The target is the KH-like domain of the GTPase Der from Mycobacterium bovis.

Target sequence: TRIATGPLNTWLTEVTAATPPPVRGGKQPRILFATQATARPPTFVLFTTGFLEAGYRRFLERRLRETFGFDGSPIRVNVRVRE

Starting minibinder: SEERRLLLQELRDLRKVRRRMMRIFRKDAEENPGNEKFKRFEREFLEAIRKHRAEVERELRELQ

The two are predicted to dock like this:
């Protein structure tokens, strides 16, 4: 199953607003853009302004599964950081 | 068809995202010329957009 880019990014905006990523090095990372790169396995690529802590990445994976129905499937979240 | 309409909307959304990100890339180049990490980020983003567009275009062709 492939999630459309518009809905995915709207969802991510809402999730990160409700549960912001932890601050690192005095800065709070922002997710600039996300896309689902592949459908099998579901792989998401996130373009961010900072590193996402491992716990937060697991949180996003969990929320993706719950929201979009990937229960029982491995999900991969790859992050590309604008350093 | 509804499927075709959604795929066309996806192409429009990708164009909007690309446009927004190009503004960021332009600012990076102006404020930090020669920063290879920013250039790599830009290249990775553009490749991701290109691949995603190609997949949507392929799906559109398959719908005929």
């Amino acid at each position: 199953t492939r999630i459309a880019t518009g809905p995915l990014n709207t969802w991510l905006t809402e999730v990160t607003a409700a549960t912001p990523p932890p601050v690192r090095g005095g800065k709070q990372p922002r997710i600039l853009f996300a896309t689902q790169a592949t459908a099998r396995p579901p792989t998401f690529v996130l373009f961010t302004t900072g590193f996402l802590e491992a716990g937060y990445r697991r949180f996003l994976e969990r929320r993706l599964r719950e929201t979009f129905g990937f229960d029982g499937s491995p999900i991969r979240v790859n992050v590309r950081v604008r350093e | 068809s509804e499927e075709r309409r959604l795929l066309l909307q996806e192409l429009r959304d990708l164009r909007k995202v690309r446009r927004r990100m190009m503004r960021i890339f332009r600012k990076d180049a102006e404020e930090n010329p020669g920063n290879e990490k920013f250039k790599r980020f830009e290249r990775e983003f553009l490749e991701a957009i290109r691949k995603h567009r190609a997949e949507v275009e392929r799906e559109l062709r398959e719908l005929q």

The structures and binding effects here are all model predictions, so experiments might show something different.

Modelling R40K suggests essentially unchanged binding to the target. Position 40 is in the binder's second helix, where neither arginine nor lysine keeps up a contact with the target, and the replacement preserves the positive charge. The starting design remains the parent, meaning the best design so far, on which each replacement is made.

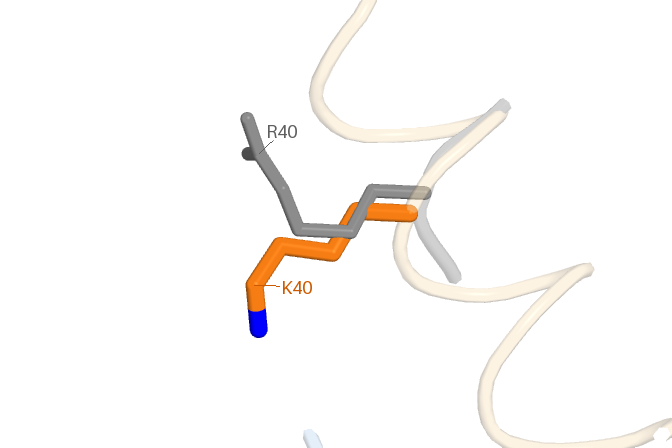
R40K, with no target residue near enough to draw; in the close-ups the old side chain is gray, the new one orange and target residues blue. Throughout, dashed lines are the polar contacts of just the one model drawn; the discussion ignores those that don't recur across predictions.

The D28Y design is predicted to bind about as strongly as the parent. Asp28, in the binder's first helix, forms a salt bridge with target Arg82. Tyrosine lies against that arginine instead, while binder Phe38 loses touch with target Glu83. An aromatic ring is a reasonable partner for arginine, so the new packing may roughly offset the losses. Asp28 stays.

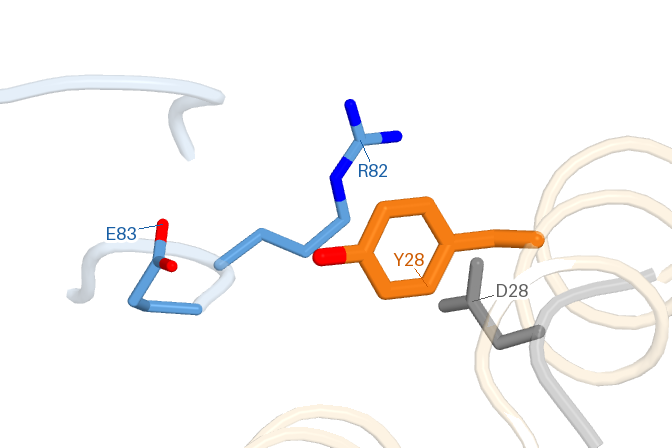
D28Y beside target Arg82 and Glu83.

F45M seems to hurt predicted binding. Phe45, in the binder's second helix, rests against target Phe33 and Phe47. Methionine reaches both too, and binder Asp13 even gains a contact with target Gly6, so the partners alone don't explain the drop. A flat, rigid ring probably fits these aromatic residues better than a flexible chain does. Phe45 is retained.

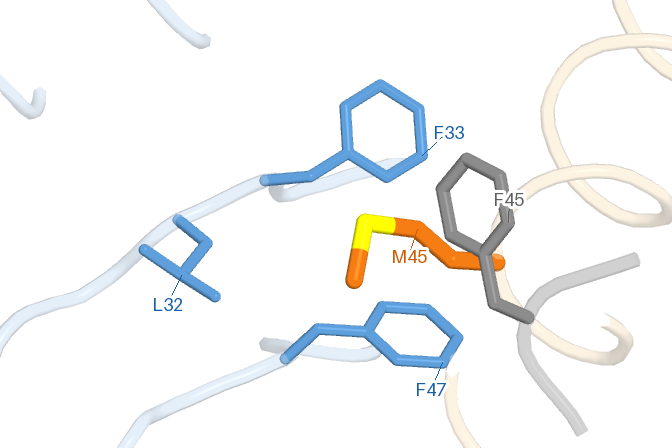
F45M with target Leu32, Phe33 and Phe47.

With R20P present, modelled binding appears enhanced, and this design becomes the parent. Arg20 in the binder's first helix donates a hydrogen bond to the backbone of target Leu32, whereas proline has no lasting target contact. Elsewhere, binder Met21 picks up target Phe33, and binder His52 trades its hydrogen bond to target Thr5 for packing and a hydrogen bond with target Arg2. Proline tends to bend or disrupt helices, so the benefit may come from a change in how the binder sits on the target.

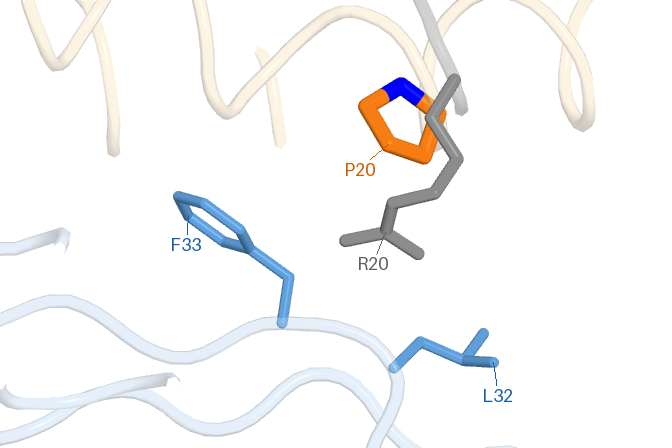
R20P near target Leu32 and Phe33.

Carrying E30R, the computed complex appears about as stable as the parent's. This reverses a charge in the binder's first helix, but neither side chain engages the target consistently, which is probably why it matters so little. The replacement is not kept.

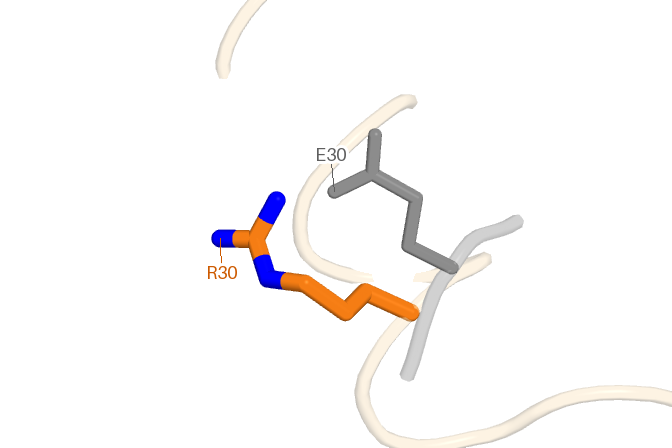
E30R, with no target residue within drawing range.

The prediction for E62A suggests much the same binding as before. Glu62 lies near the end of the binder's second helix without a stable target partner, and alanine finds none either. Trimming the side chain removes nothing evident from the interface, and the parent is unchanged.

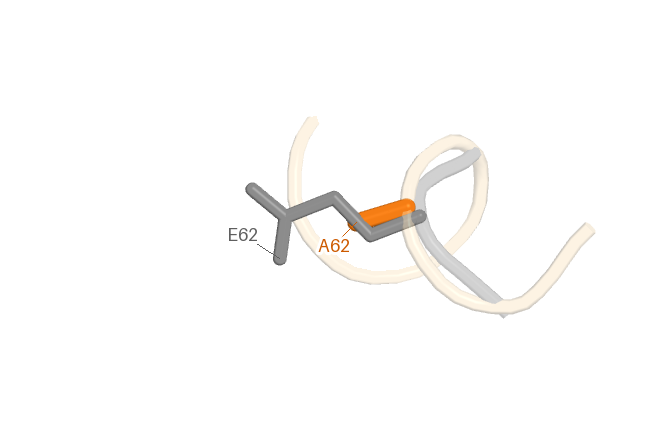
E62A, with no target residue close enough to show.

The A48H design is expected to bind more strongly than the parent. Ala48, in the binder's second helix, touches only target Phe47. Histidine keeps that contact, extends to target Val45 and forms a hydrogen bond with target Thr35. Its ring offers both a packing surface and polar nitrogens, which plausibly suits a spot where hydrophobic strand residues adjoin a hydroxyl group.

There are wider shifts too. Binder Asp13 gains a hydrogen bond to the backbone of target Gly6, binder Glu10 loses contact with target Ala4, and binder Glu44 gives up its packing and salt bridge with target Arg80. The gains apparently outweigh the losses, and A48H joins R20P in the parent.

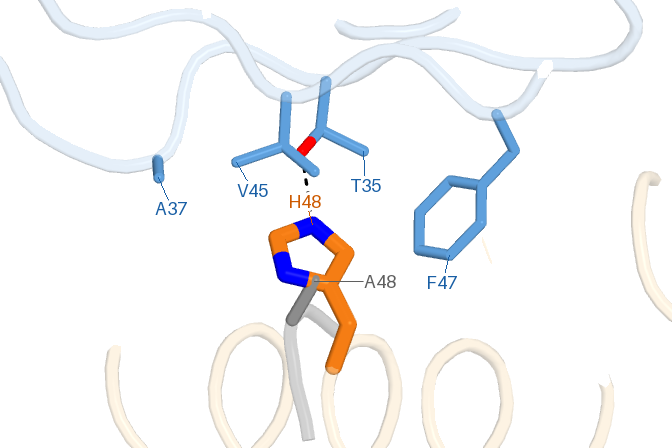
A48H among target Thr35, Ala37, Val45 and Phe47.

V17G seems to help binding in the model and is carried forward too. Val17, in the binder's first helix, sits against target Phe33, which glycine only grazes. No new contact accounts for the improvement, and glycine usually destabilizes a helix. Less bulk or more flexibility one turn from binder Pro20 might let the helix settle better, but that is conjecture.

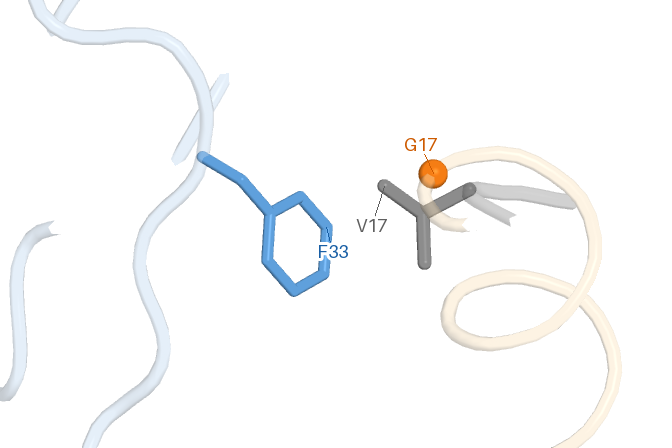
V17G next to target Phe33.

In the presence of K37R, predicted binding appears unaffected. In the parent, Lys37 of the binder's second helix leans on target Glu83, and arginine does the same, although binder Phe38 loses its contact with that glutamate. Either long, positive side chain seems to serve beside this acidic residue, and Lys37 stays.

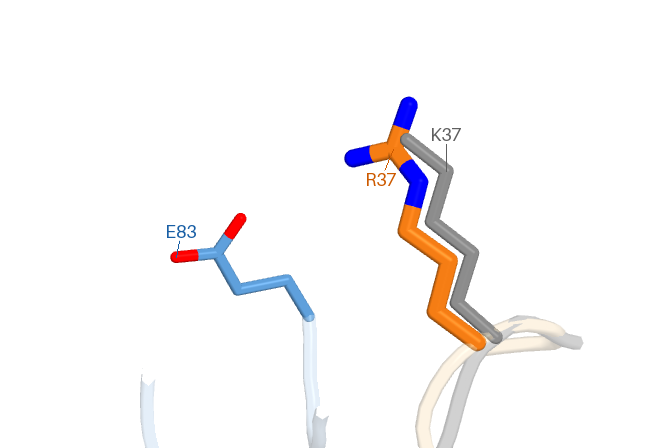
K37R with target Glu83.

With I24V, the modelled complex looks about as stable as the parent's. Ile24, in the binder's first helix, now contacts target Leu32, while the shorter valine merely brushes target Arg82. Losing that packing has no clear cost, suggesting that it is a secondary part of the interface. The parent keeps isoleucine.

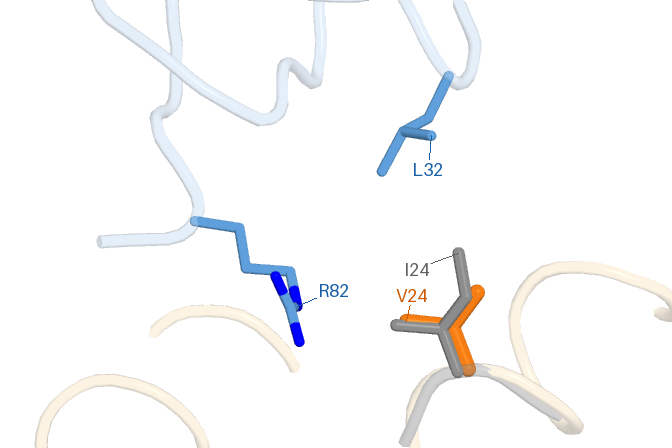
I24V with target Leu32 and Arg82.

Modelling F41S suggests far poorer binding. From the binder's second helix, Phe41 nestles among target Leu32, Phe47, Arg80, Val81 and Arg82. Serine retains the Arg82 contact and makes a hydrogen bond to the Val81 backbone, but no longer reaches the others. A small polar group seems a poor exchange for a ring that covers so much of the target's surface, and the design is dropped.

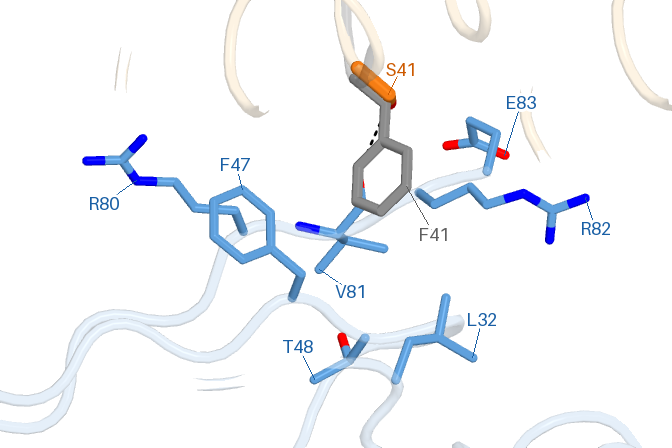
F41S with target residues including Leu32, Phe47, Arg80, Val81 and Arg82.

The H52N design is predicted to bind less strongly than the parent. By this stage His52, in the binder's second helix, only skims target Thr5 and Gln36, and asparagine makes similarly faint contact with target Thr35, Gln36 and Ala37. Such light contacts don't explain the loss well, though the smaller polar amide may cover this patch less effectively. His52 is retained.

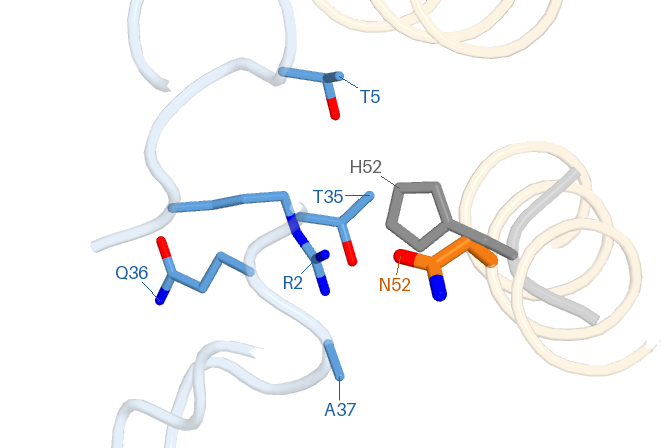
H52N near target Arg2, Thr5, Thr35, Gln36 and Ala37.

H52L seems not to matter for predicted binding. In place of histidine's glancing contacts, leucine settles against target Thr35, while binder Phe38 loses target Glu83. Together with the asparagine result, this suggests that bulk or packing surface counts for more at binder position 52 than hydrogen bonding does. The parent stays as it is.

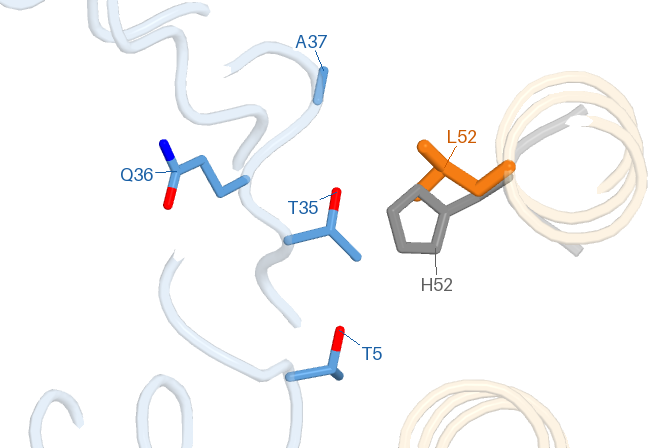
H52L near target Thr5, Thr35, Gln36 and Ala37.

With E10Q present, computed binding appears diminished. Glu10, in the binder's first helix, lies against target Thr5 and hydrogen-bonds to both its backbone and its side chain. Glutamine keeps those bonds but loses the packing, while binder His52 gains a contact with target Thr35. Target Thr5 begins a helix, where a negative charge is often favorable, so a neutral amide may be a weaker partner even with the same hydrogen bonds. Glu10 stays.

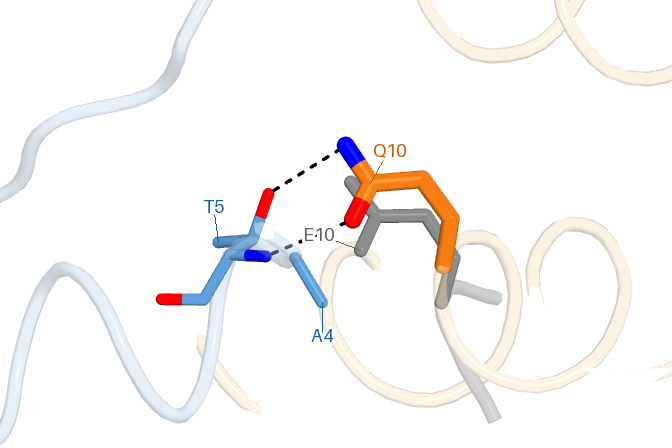
E10Q beside target Ala4 and Thr5.

Carrying F41R, the predicted complex appears far less stable than the parent's. Like serine, arginine bonds to the backbone of target Val81 and touches target Arg82, but forfeits the ring's contacts with target Leu32, Phe47 and Arg80. Binder Phe38 also loses target Arg82 and Glu83, and binder Ile49 loses target Phe33, though binder Met21 gains target Phe47. Size alone apparently cannot replace the hydrophobic ring, and a positive charge near the target's arginines may add to the cost. Phe41 is kept.

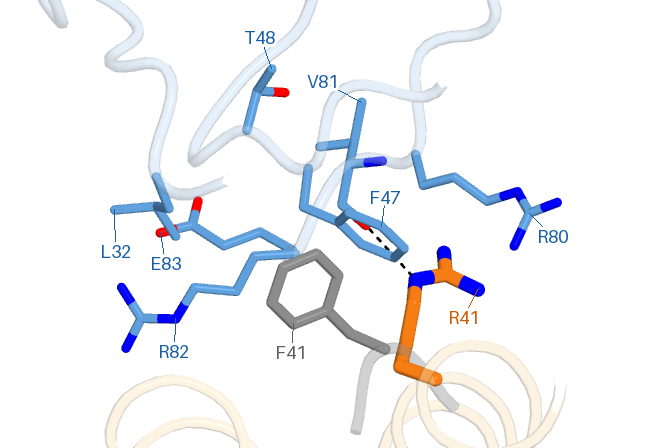
F41R with target residues including Leu32, Phe47, Arg80, Val81 and Arg82.

The prediction for E59W points to far poorer binding. In the parent, Glu59, late in the binder's second helix, forms a salt bridge with target Arg2. The tryptophan design cannot be placed reliably on the target, so there are no new contacts to interpret. The lost charge pair, the added bulk or both could be responsible, and the replacement is discarded.

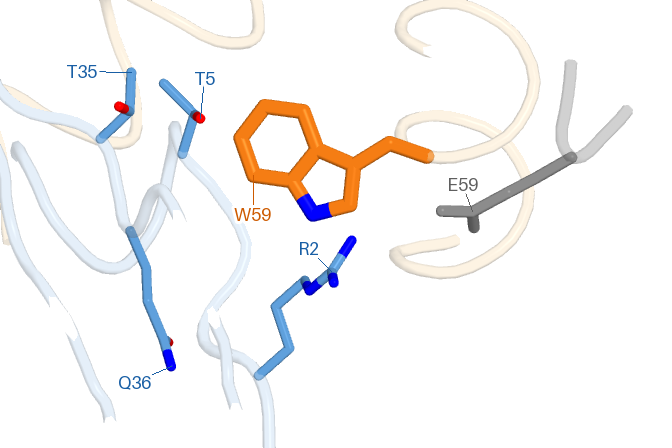
E59W laid onto the parent's pose, with target Arg2, Thr5, Thr35 and Gln36.

The F45I design is expected to bind far less strongly than the parent. Like phenylalanine, isoleucine contacts target Phe33 and Phe47. Elsewhere, binder Leu7, Glu10 and Leu14 gain contacts with target Arg2, Ala4 and Thr5 respectively, while binder Met21 loses target Leu32 and binder Phe38 loses target Glu83. As with methionine, being hydrophobic and reaching the same partners is not enough, which suggests that the aromatic shape matters. Phe45 remains.

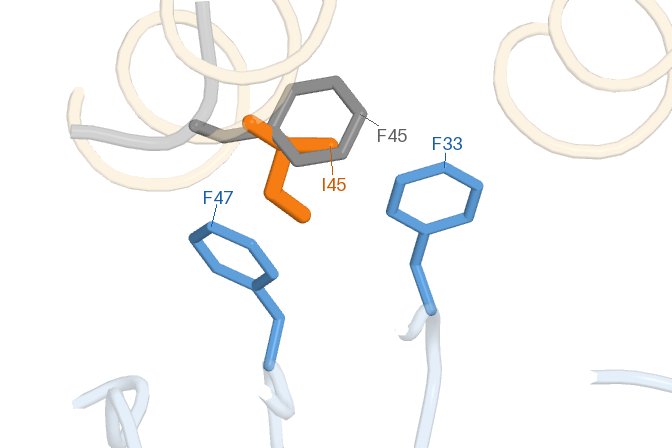
F45I against target Phe33 and Phe47.

The best design overall is R20P+A48H+V17G. It is predicted to bind far better than the starting minibinder, and its interface is modelled with confidence.

Final sequence: SEERRLLLQELRDLRKGRRPMMRIFRKDAEENPGNEKFKRFEREFLEHIRKHRAEVERELRELQ

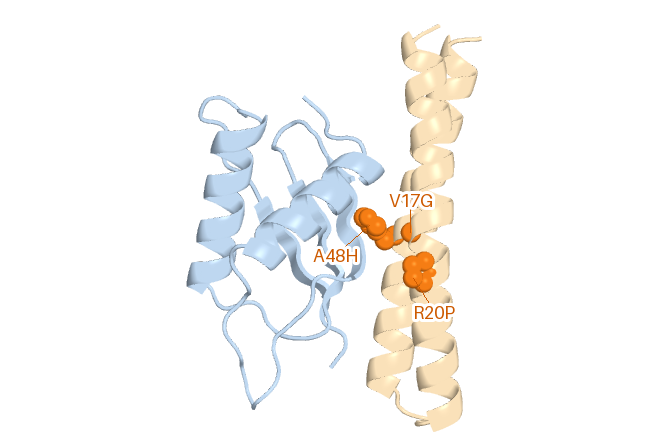
The whole final complex, with the target in pale blue, the binder in pale orange and the side chains that differ from the start as orange spheres.

For this target, the predictions favor a binder with an aromatic center: Phe41 spanning target Leu32, Phe47 and Arg80 through Arg82, and Phe45 against target Phe33 and Phe47. Beside them, histidine is preferred to alanine at binder position 48, where it combines packing with a hydrogen bond to target Thr35. Near the target's N-terminus, acidic binder residues are favored, with Glu10 at target Thr5 and Glu59 at target Arg2. Proline at binder position 20 and glycine at 17 also help, probably indirectly, though the glycine is tested only with Pro20 and His48 already present.

The predictions leave room for tyrosine at binder position 28, valine at 24, arginine at 37 and leucine at 52, and are indifferent to the replacements tried at 30, 40 and 62. They argue against asparagine at 52, glutamine at 10 and methionine at 45. Most of all, they disfavor a polar or charged side chain in place of Phe41, isoleucine in place of Phe45 and tryptophan in place of Glu59.